The target is 3-hydroxyanthranilate 3,4-dioxygenase from Pseudomonadota.

Target sequence: MQLQYGMPLNLLDWAERNKGELKPPVCNAAIWPDGNYIINMVGGPNTRTDFHDNPTEEIFYQIKGNAYINVWDRGRFERIDLREGDVFLLPAHVIHSPQRPEPGLCFLVEQPRPPGAHDSLHWYCPVCAGEIWHISKQLESLVDDLPKAYQAFYAIGEEGRRCKHCGTVHPGKDYAAWHDMHLRAQH

Starting nanobody, numbered sequentially like the target: DVQLVESGGGLVQPGGSLRLSCAASGDVDSIDITGWYRQAPGKQRELVATITSRGDTYYADSVKGRFTISRDNAKNTVYLQMNSLRPEDTAVYYCNAKVAVSDWHSYDYWGQGTLVTVSS

Structure prediction before any mutation:
């Protein structure tokens, strides 16, 4: 029997064979790149300041180490911890930003996008949670769309990153700065 | 957009050597890692070696000491020097380029593959 995606594989054995890509600078690898579902192993450390609005559901299985997800919900940030062994089904359109401050392994599954669906990326002020910038794209070709969206935000400069409500300048890619600003605002 | 073209595959005796080339074109400045994968019939595609844009390398345990990955930035070309080849190295070798976009998302660009056959 010749199955299109091969016989069952051992997930931890696969992760060991691919560990060179489960750390910086890339931190992820597709397990079945030709498959219909988007199925990645995600490593670390890797943190980020963008928030993602996915029109489909996402499954997180935190195999090793700990991570967390920042969620933006109606003008507030919430934190969902992903401890080792946790499985979490994220509903579509829950605006989220996974943070992986330490080495680890997460098995991540996403649905194929329905025709015409848009993903969007958002950057929020760490102090007041106001939206600073967003990009919405059809991701019919994953090869081109996400890198262009990320580069667009970084091209807008410091004044483009200034929150209109409180004047805070968003720190761009620097999550440590973003997080510090957020913690200070909670005093 | 990145395009990858492999070359250098062929038939070789056990103990022999081959050098694979992967020429990149398009948005080559966006590439974070270039690497080689291989796939034998009926087996899963496996990582062989990678080189980062900064020159850091990684090798699978099965090829350490026998294979060397290198890069010529002027030609946007990555090479895999394969020495002391064994029959178990027989596979289609694919060039791969990754652009890291998020902590759980990267884009993979793949070449067409080049066949390496190691047999007496």
């Amino acid at each position: 029997m010749q199955l299109q995606y091969g016989m069952p594989l051992n997930l931890l054995d696969w992760a060991e064979r691919n560990k060179g890509e489960l750390k910086p600078p890339v931190c992820n690898a597709a397990i079945w790149p030709d498959g219909n579902y988007i199925i990645n192993m995600v490593g670390g450390p890797n943190t980020r300041t963008d928030f993602h609005d996915n029109p489909t559901e996402e499954i997180f299985y935190q195999i090793k180490g700990n991570a967390y997800i920042n969620v933006w919900d109606r003008g507030r940030f919430e934190r969902i911890d992903l401890r080792e062994g946790d499985v979490f089904l994220l509903p579509a359109h829950v605006i989220h930003s996974p943070q992986r401050p330490e080495p680890g392994l997460c098995f991540l599954v996403e649905q194929p996008r329905p025709p015409g669906a848009h993903d969007s990326l958002h950057w929020y002020c760490p102090v007041c949670a106001g939206e600073i910038w967003h990009i919405s794209k059809q991701l019919e070709s994953l090869v081109d769309d996400l890198p262009k969206a990320y580069q667009a935000f970084y091209a807008i400069g410091e004044e483009g990153r200034r929150c209109k409500h409180c004047g805070t300048v968003h720190p761009g890619k620097d999550y440590a700065a973003w997080h510090d600003m957020h913690l200070r605002a909670q005093h | 957009d990145v395009q990858l073209v492999e070359s250098g595959g062929g038939l070789v005796q056990p103990g022999g050597s081959l050098r694979l080339s992967c020429a990149a074109s398009g948005d080559v400045d966006s590439i974070d890692i270039t690497g080689w994968y291989r796939q034998a019939p009926g087996k899963q595609r496996e990582l062989v070696a990678t080189i980062t844009s900064r020159g850091d390398t990684y090798y699978a345990d099965s090829v350490k000491g026998r294979f060397t990955i290198s890069r010529d930035n002027a030609k946007n070309t990555v090479y895999l020097q394969m020495n002391s080849l064994r029959p178990e190295d027989t596979a289609v070798y694919y060039c791969n380029a990754k652009v890291a976009v998020s902590d759980w998302h990267s884009y993979d660009y793949w070449g067409q593959g080049t066949l390496v056959t190691v047999s007496s």

All structures and effects on binding described here are computed, not measured.

## Mutant W104S/H105R/Y107H

With W104S/H105R/Y107H in CDR3, predicted binding holds about steady. In the starting design, Trp104 lies against the target's Val42, His52, Pro98, Leu108 and Glu110, His105 only grazes the surface, and Tyr107 rests on target Val143. The mutant cannot be placed reliably, so contacts do not explain the tie. The starting design remains the template.

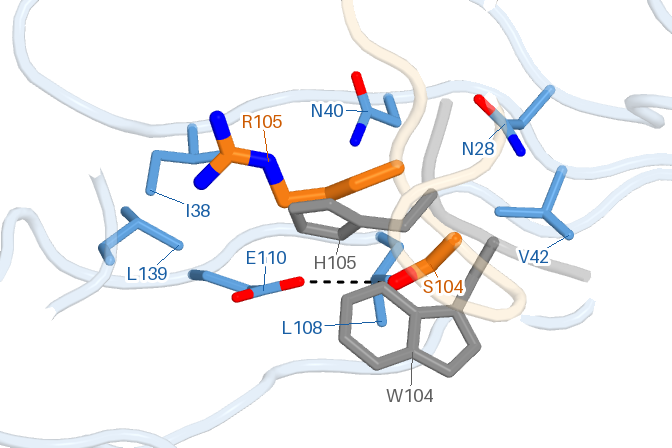
W104S and H105R near target Asn40, Val42, Leu108 and Glu110, with old side chains gray, new ones orange and target residues blue. In every panel, a dashed line is a polar contact in that particular model; the text counts only contacts that most of the models share.

## Mutant Y58F/Y107H

Following Y58F/Y107H, the complex is predicted to be more stable. Phe58 in CDR2 keeps the tyrosine's contact with target Lys19 and Gly20, suggesting that the hydroxyl is dispensable, and His107 still meets target Val143. Elsewhere, the binder's Asp32 settles against target Pro25, and its Asp1 no longer sits near the like-charged target Asp144. Neither replacement can be credited alone, and both enter the template.

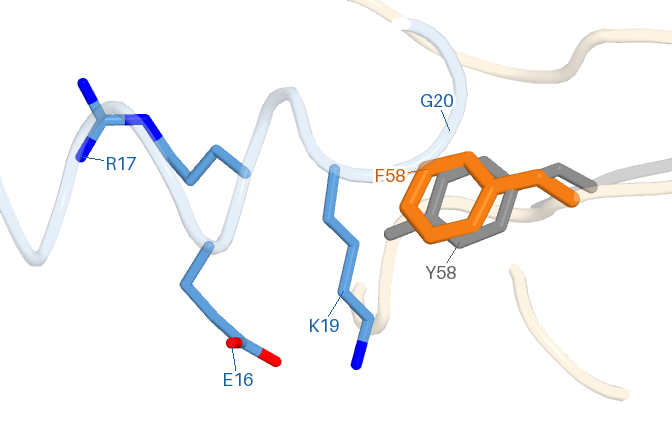
Y58F beside target Lys19 and Gly20.

## Mutant F58M/D103K

Versus the template, F58M/D103K is expected to bind far worse. Asp103 in CDR3 forms salt bridges with the target's Arg48 and Arg100, where lysine would probably be repelled, while methionine removes the flat ring at binder position 58. The mutant's placement is uncertain, so both explanations are inferences.

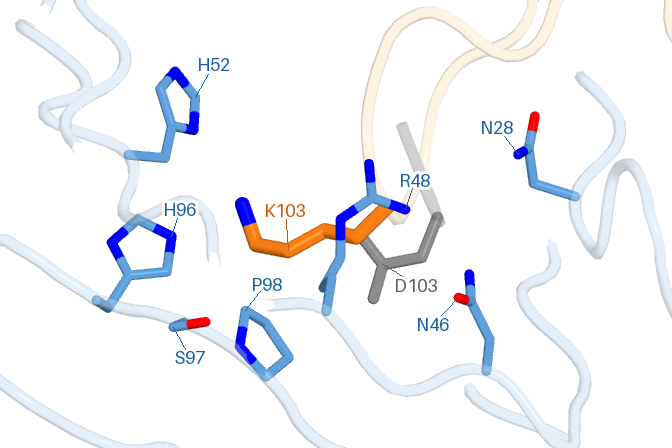
D103K near target Asn28, Asn46 and Arg48.

## Mutant D32S/S102T/D103E

The D32S/S102T/D103E mutant roughly ties with the template on predicted affinity. Ser32 in CDR1 loosens the contact with target Pro25, and Thr102 loses a backbone hydrogen bond to target Asn28. Glu103 picks up such a bond and keeps the salt bridge to target Arg100, though not to Arg48. Retaining the negative charge may explain the tolerance. The template is unchanged.

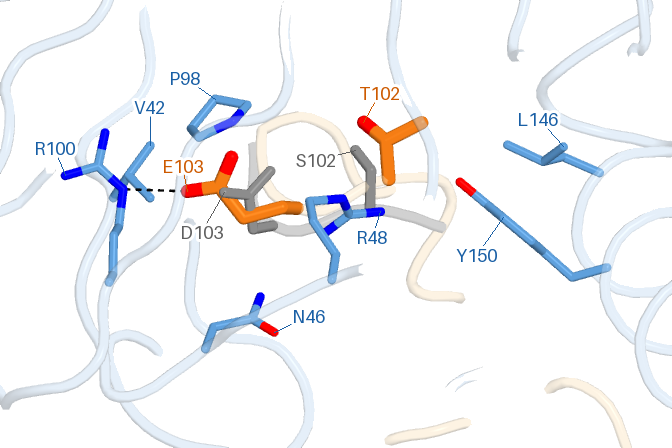
D103E and S102T near target Asn46, Arg48, Arg100 and Tyr150.

## Mutant T50A/H107R

The sequence containing T50A/H107R is modelled as binding more loosely. Thr50 in CDR2 only brushes target Glu21, while His107 lies on target Val143. Arginine may suit that nonpolar contact less well than a ring, but no dependable arrangement emerges to show it.

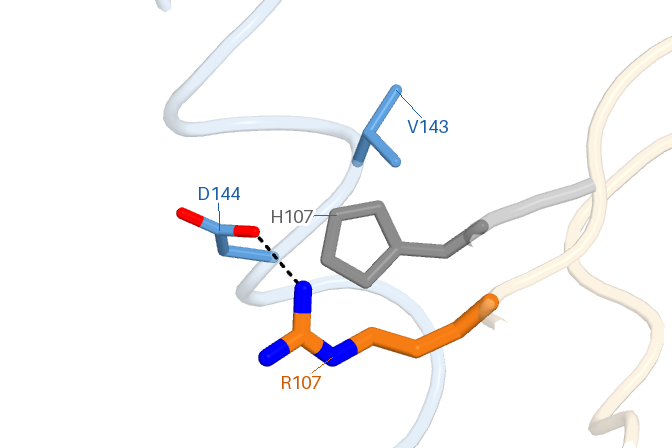
H107R beside target Val143 and Asp144.

## Mutant K98L/S106A/H107T

Once K98L/S106A/H107T is in CDR3, predicted affinity is lower. Leucine cannot reproduce the salt bridge from Lys98 to target Glu21, alanine lacks the hydroxyl that Ser106 offers target Asn28, and threonine provides less surface for target Val143. Any of these could contribute, and the mutant's position is unresolved.

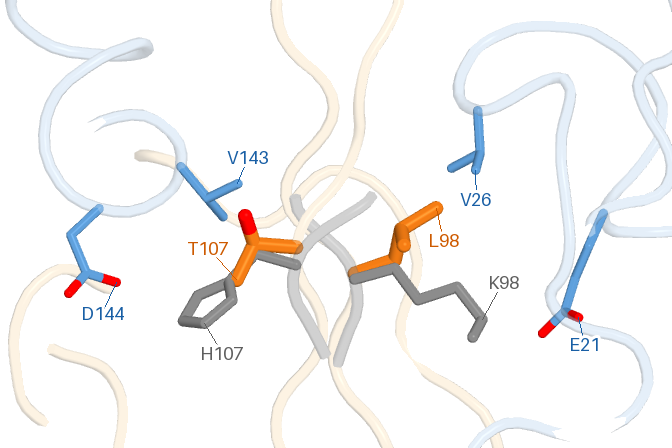
K98L and H107T, overlaid on the template's pose, near target Glu21, Val26 and Val143.

## Mutant F58L/S102N

For F58L/S102N, predicted binding deteriorates. Leucine keeps binder position 58 hydrophobic but may cover target Lys19 and Gly20 less well than a ring. Ser102 bonds to target Asn28 through its backbone, so any harm from asparagine would presumably be indirect. The modelled complex is too uncertain to separate the two.

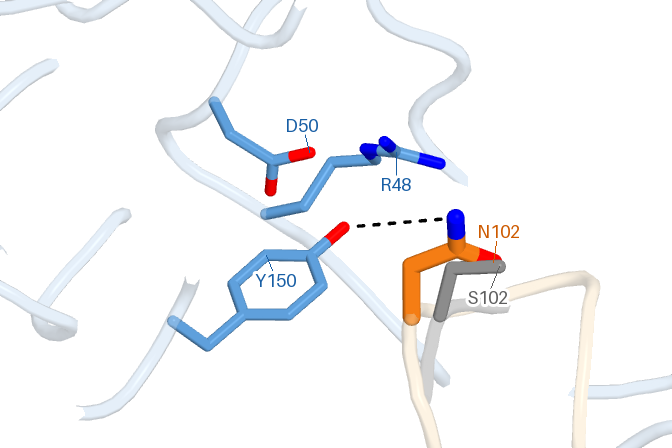
S102N near target Arg48, Asp50 and Tyr150.

## Mutant K98N/S106G

Following K98N/S106G, the complex is expected to be less stable. The charge facing target Glu21 and the hydroxyl facing target Asn28 are again removed together, and glycine may also make the loop more flexible. No reliable placement is found, but this repeated loss suggests that at least one original side chain matters.

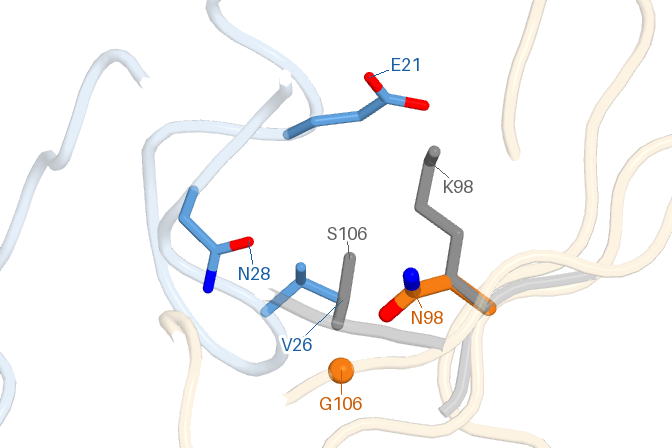
S106G and K98N, overlaid on the template's pose, near target Glu21, Val26 and Asn28.

## Mutant I33R/W104R

Versus the template, I33R/W104R is predicted to bind better. In CDR1, position 33 trades contact with target Val26 for a salt bridge to target Glu21. Arg104 retains the tryptophan's backbone bond to target Asn40 and contact with Leu108, while forming salt bridges with the target's Glu58 and Glu110 and hydrogen bonds with its His52 and His96. This acidic pocket appears to suit a long, positively charged side chain. Both replacements are carried forward.

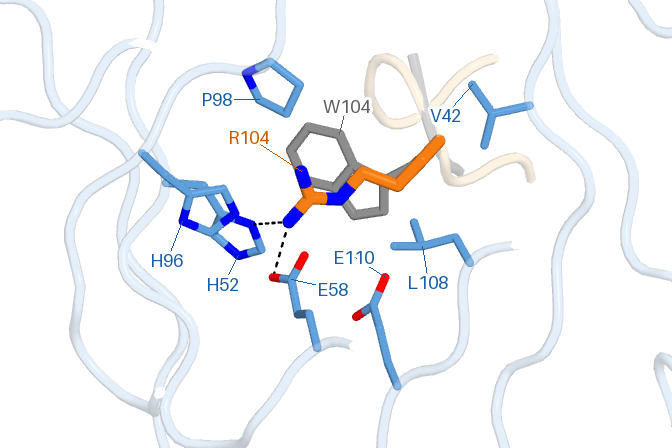
W104R among target His52, Glu58, His96, Leu108 and Glu110.

## Mutant F58Q/R104L

The F58Q/R104L mutant loses heavily to the template on predicted affinity. Leucine cannot pair with the target's Glu58 and Glu110 as Arg104 does, and glutamine removes the ring that lies on target Lys19 and Gly20. Both losses are plausible causes, although the mutant has no well-defined placement.

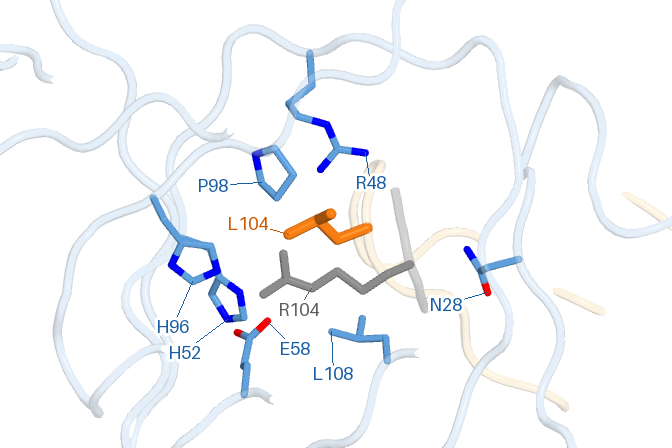
R104L near target His52, Glu58, His96 and Leu108.

## Mutant V99R/H105Y

The sequence containing V99R/H105Y is modelled as binding far more tightly. Val99 has no lasting contact in the template, whereas Arg99 hydrogen-bonds to the backbone of target Val143 and lies against Pro147. Tyr105 keeps the histidine's hydrogen bond to target Glu110, adds bonds to Asn28 and Arg113, and rests on Leu142 and Leu146. A larger ring with a polar tip seems to match this mixed surface. The pair joins the template.

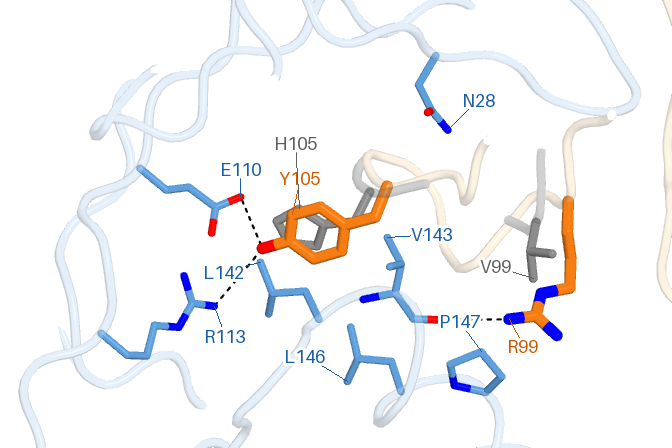
H105Y and V99R near target Glu110, Arg113, Leu142, Val143 and Pro147.

## Mutant T52A/R54D/A100R

Once T52A/R54D/A100R is in the sequence, predicted affinity is higher. In CDR2, Ala52 preserves the contact with target Pro25, and neither residue at 54 engages the target steadily. The likeliest contributor is the binder's new Arg100, which lies along target Val26 and hydrogen-bonds to its backbone and to Asn46, where alanine hardly reached. The gain comes even though binder Arg33 and Lys98 lose their salt bridges to target Glu21. All three replacements are kept.

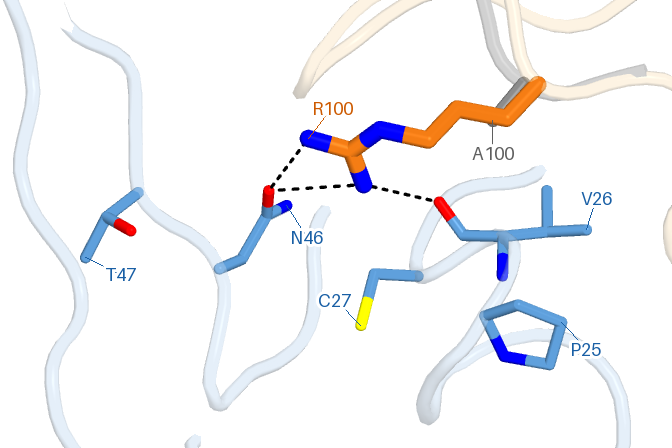
A100R beside target Pro25, Val26 and Asn46.

## Mutant K98R/R104W

For K98R/R104W, predicted binding weakens. Arg98 regains a salt bridge to target Glu21 and bonds to the backbone of target Asn28. Trp104 contacts the target's Leu108, Leu142 and Leu146 but gives up the salt bridges to its Glu58 and Glu110, and binder Arg99 loses its bond to target Val143. The result suggests that charge pairing in the pocket is worth more than added hydrophobic contact.

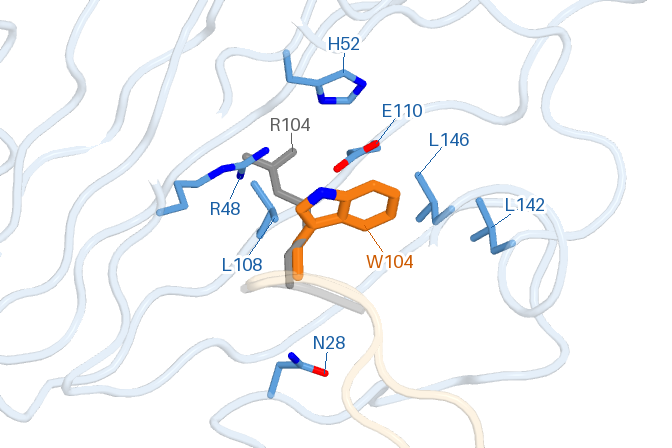
R104W near target Leu108, Glu110, Leu142 and Leu146.

## Mutant R100W/Y105S

Following R100W/Y105S, the complex is predicted to be far less stable. Trp100 touches target Val26 and Tyr150 but loses the arginine's hydrogen bonds. Ser105 keeps only the backbone bond to target Asn28, abandoning Glu110, Leu142 and Leu146. Bulk alone at 100 and a hydroxyl alone at 105 apparently do not suffice in combination.

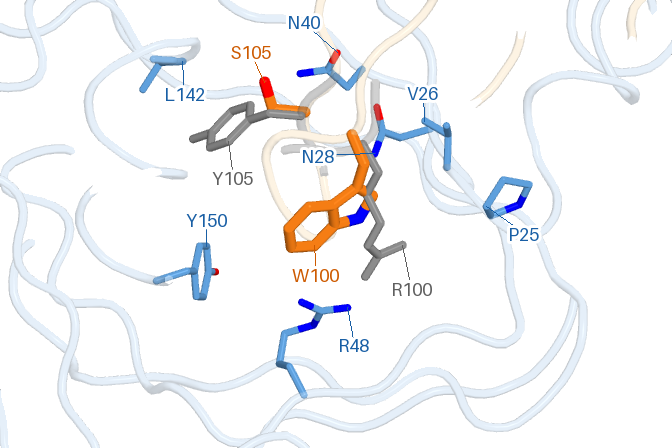
Y105S and R100W near target Val26, Asn28, Leu142 and Tyr150.

## Mutant F58D/R104S/Y105H

Versus the template, F58D/R104S/Y105H is expected to bind far worse. Asp58 gains a salt bridge to target Lys23 but leaves Lys19. Ser104 retains only the backbone bond to target Asn40, and His105 still reaches target Glu110 and Leu142 but not Leu146 or Asn28. Serine at 104 was part of a tie in the starting design, but here it displaces an arginine with salt bridges to lose.

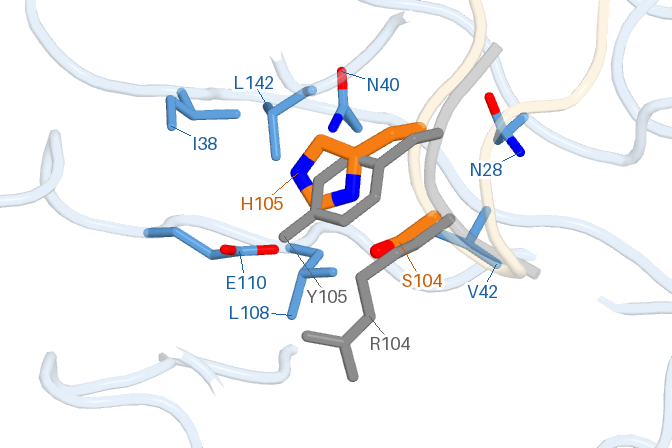
R104S and Y105H near target Asn28, Asn40, Glu110 and Leu142.

## What the predictions favor

The best design carries I33R/T52A/R54D/Y58F/V99R/A100R/R104R's site as arginine (W104R), together with H105Y/Y107H. It is predicted to bind far better than the start, with a confidently modelled interface.

Final sequence: DVQLVESGGGLVQPGGSLRLSCAASGDVDSIDRTGWYRQAPGKQRELVATIASDGDTFYADSVKGRFTISRDNAKNTVYLQMNSLRPEDTAVYYCNAKRRVSDRYSHDYWGQGTLVTVSS

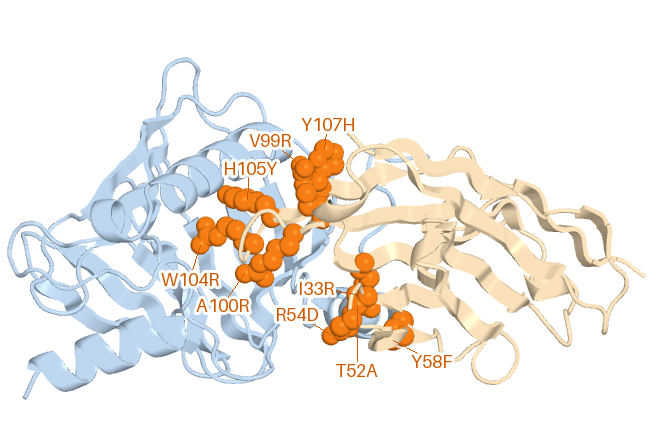
The final complex, with the target pale blue, the binder pale orange and side chains that differ from the start as orange spheres.

CDR3 carries most of the interface. The predictions favor arginine at binder position 104, paired with the target's Glu58 and Glu110, and tyrosine at 105, spanning its Glu110, Leu142 and Leu146. Long hydrogen-bond donors at 99 and 100 reach the target backbone at Val143 and Val26. An acidic residue at 103 complements target Arg48, Lys98 lies against target Glu21 and Val26, and Ser106 bonds to target Asn28. Rings are favored at 107, against target Val143, and at 58 in CDR2, against target Lys19 and Gly20.

The changes to avoid are a positive charge at 103, an uncharged substitute for Arg104, a smaller side chain at 105, a nonaromatic residue at 58, and removal of Lys98 and Ser106 together. Because every mutant combines replacements, these preferences remain inferences about the individual positions.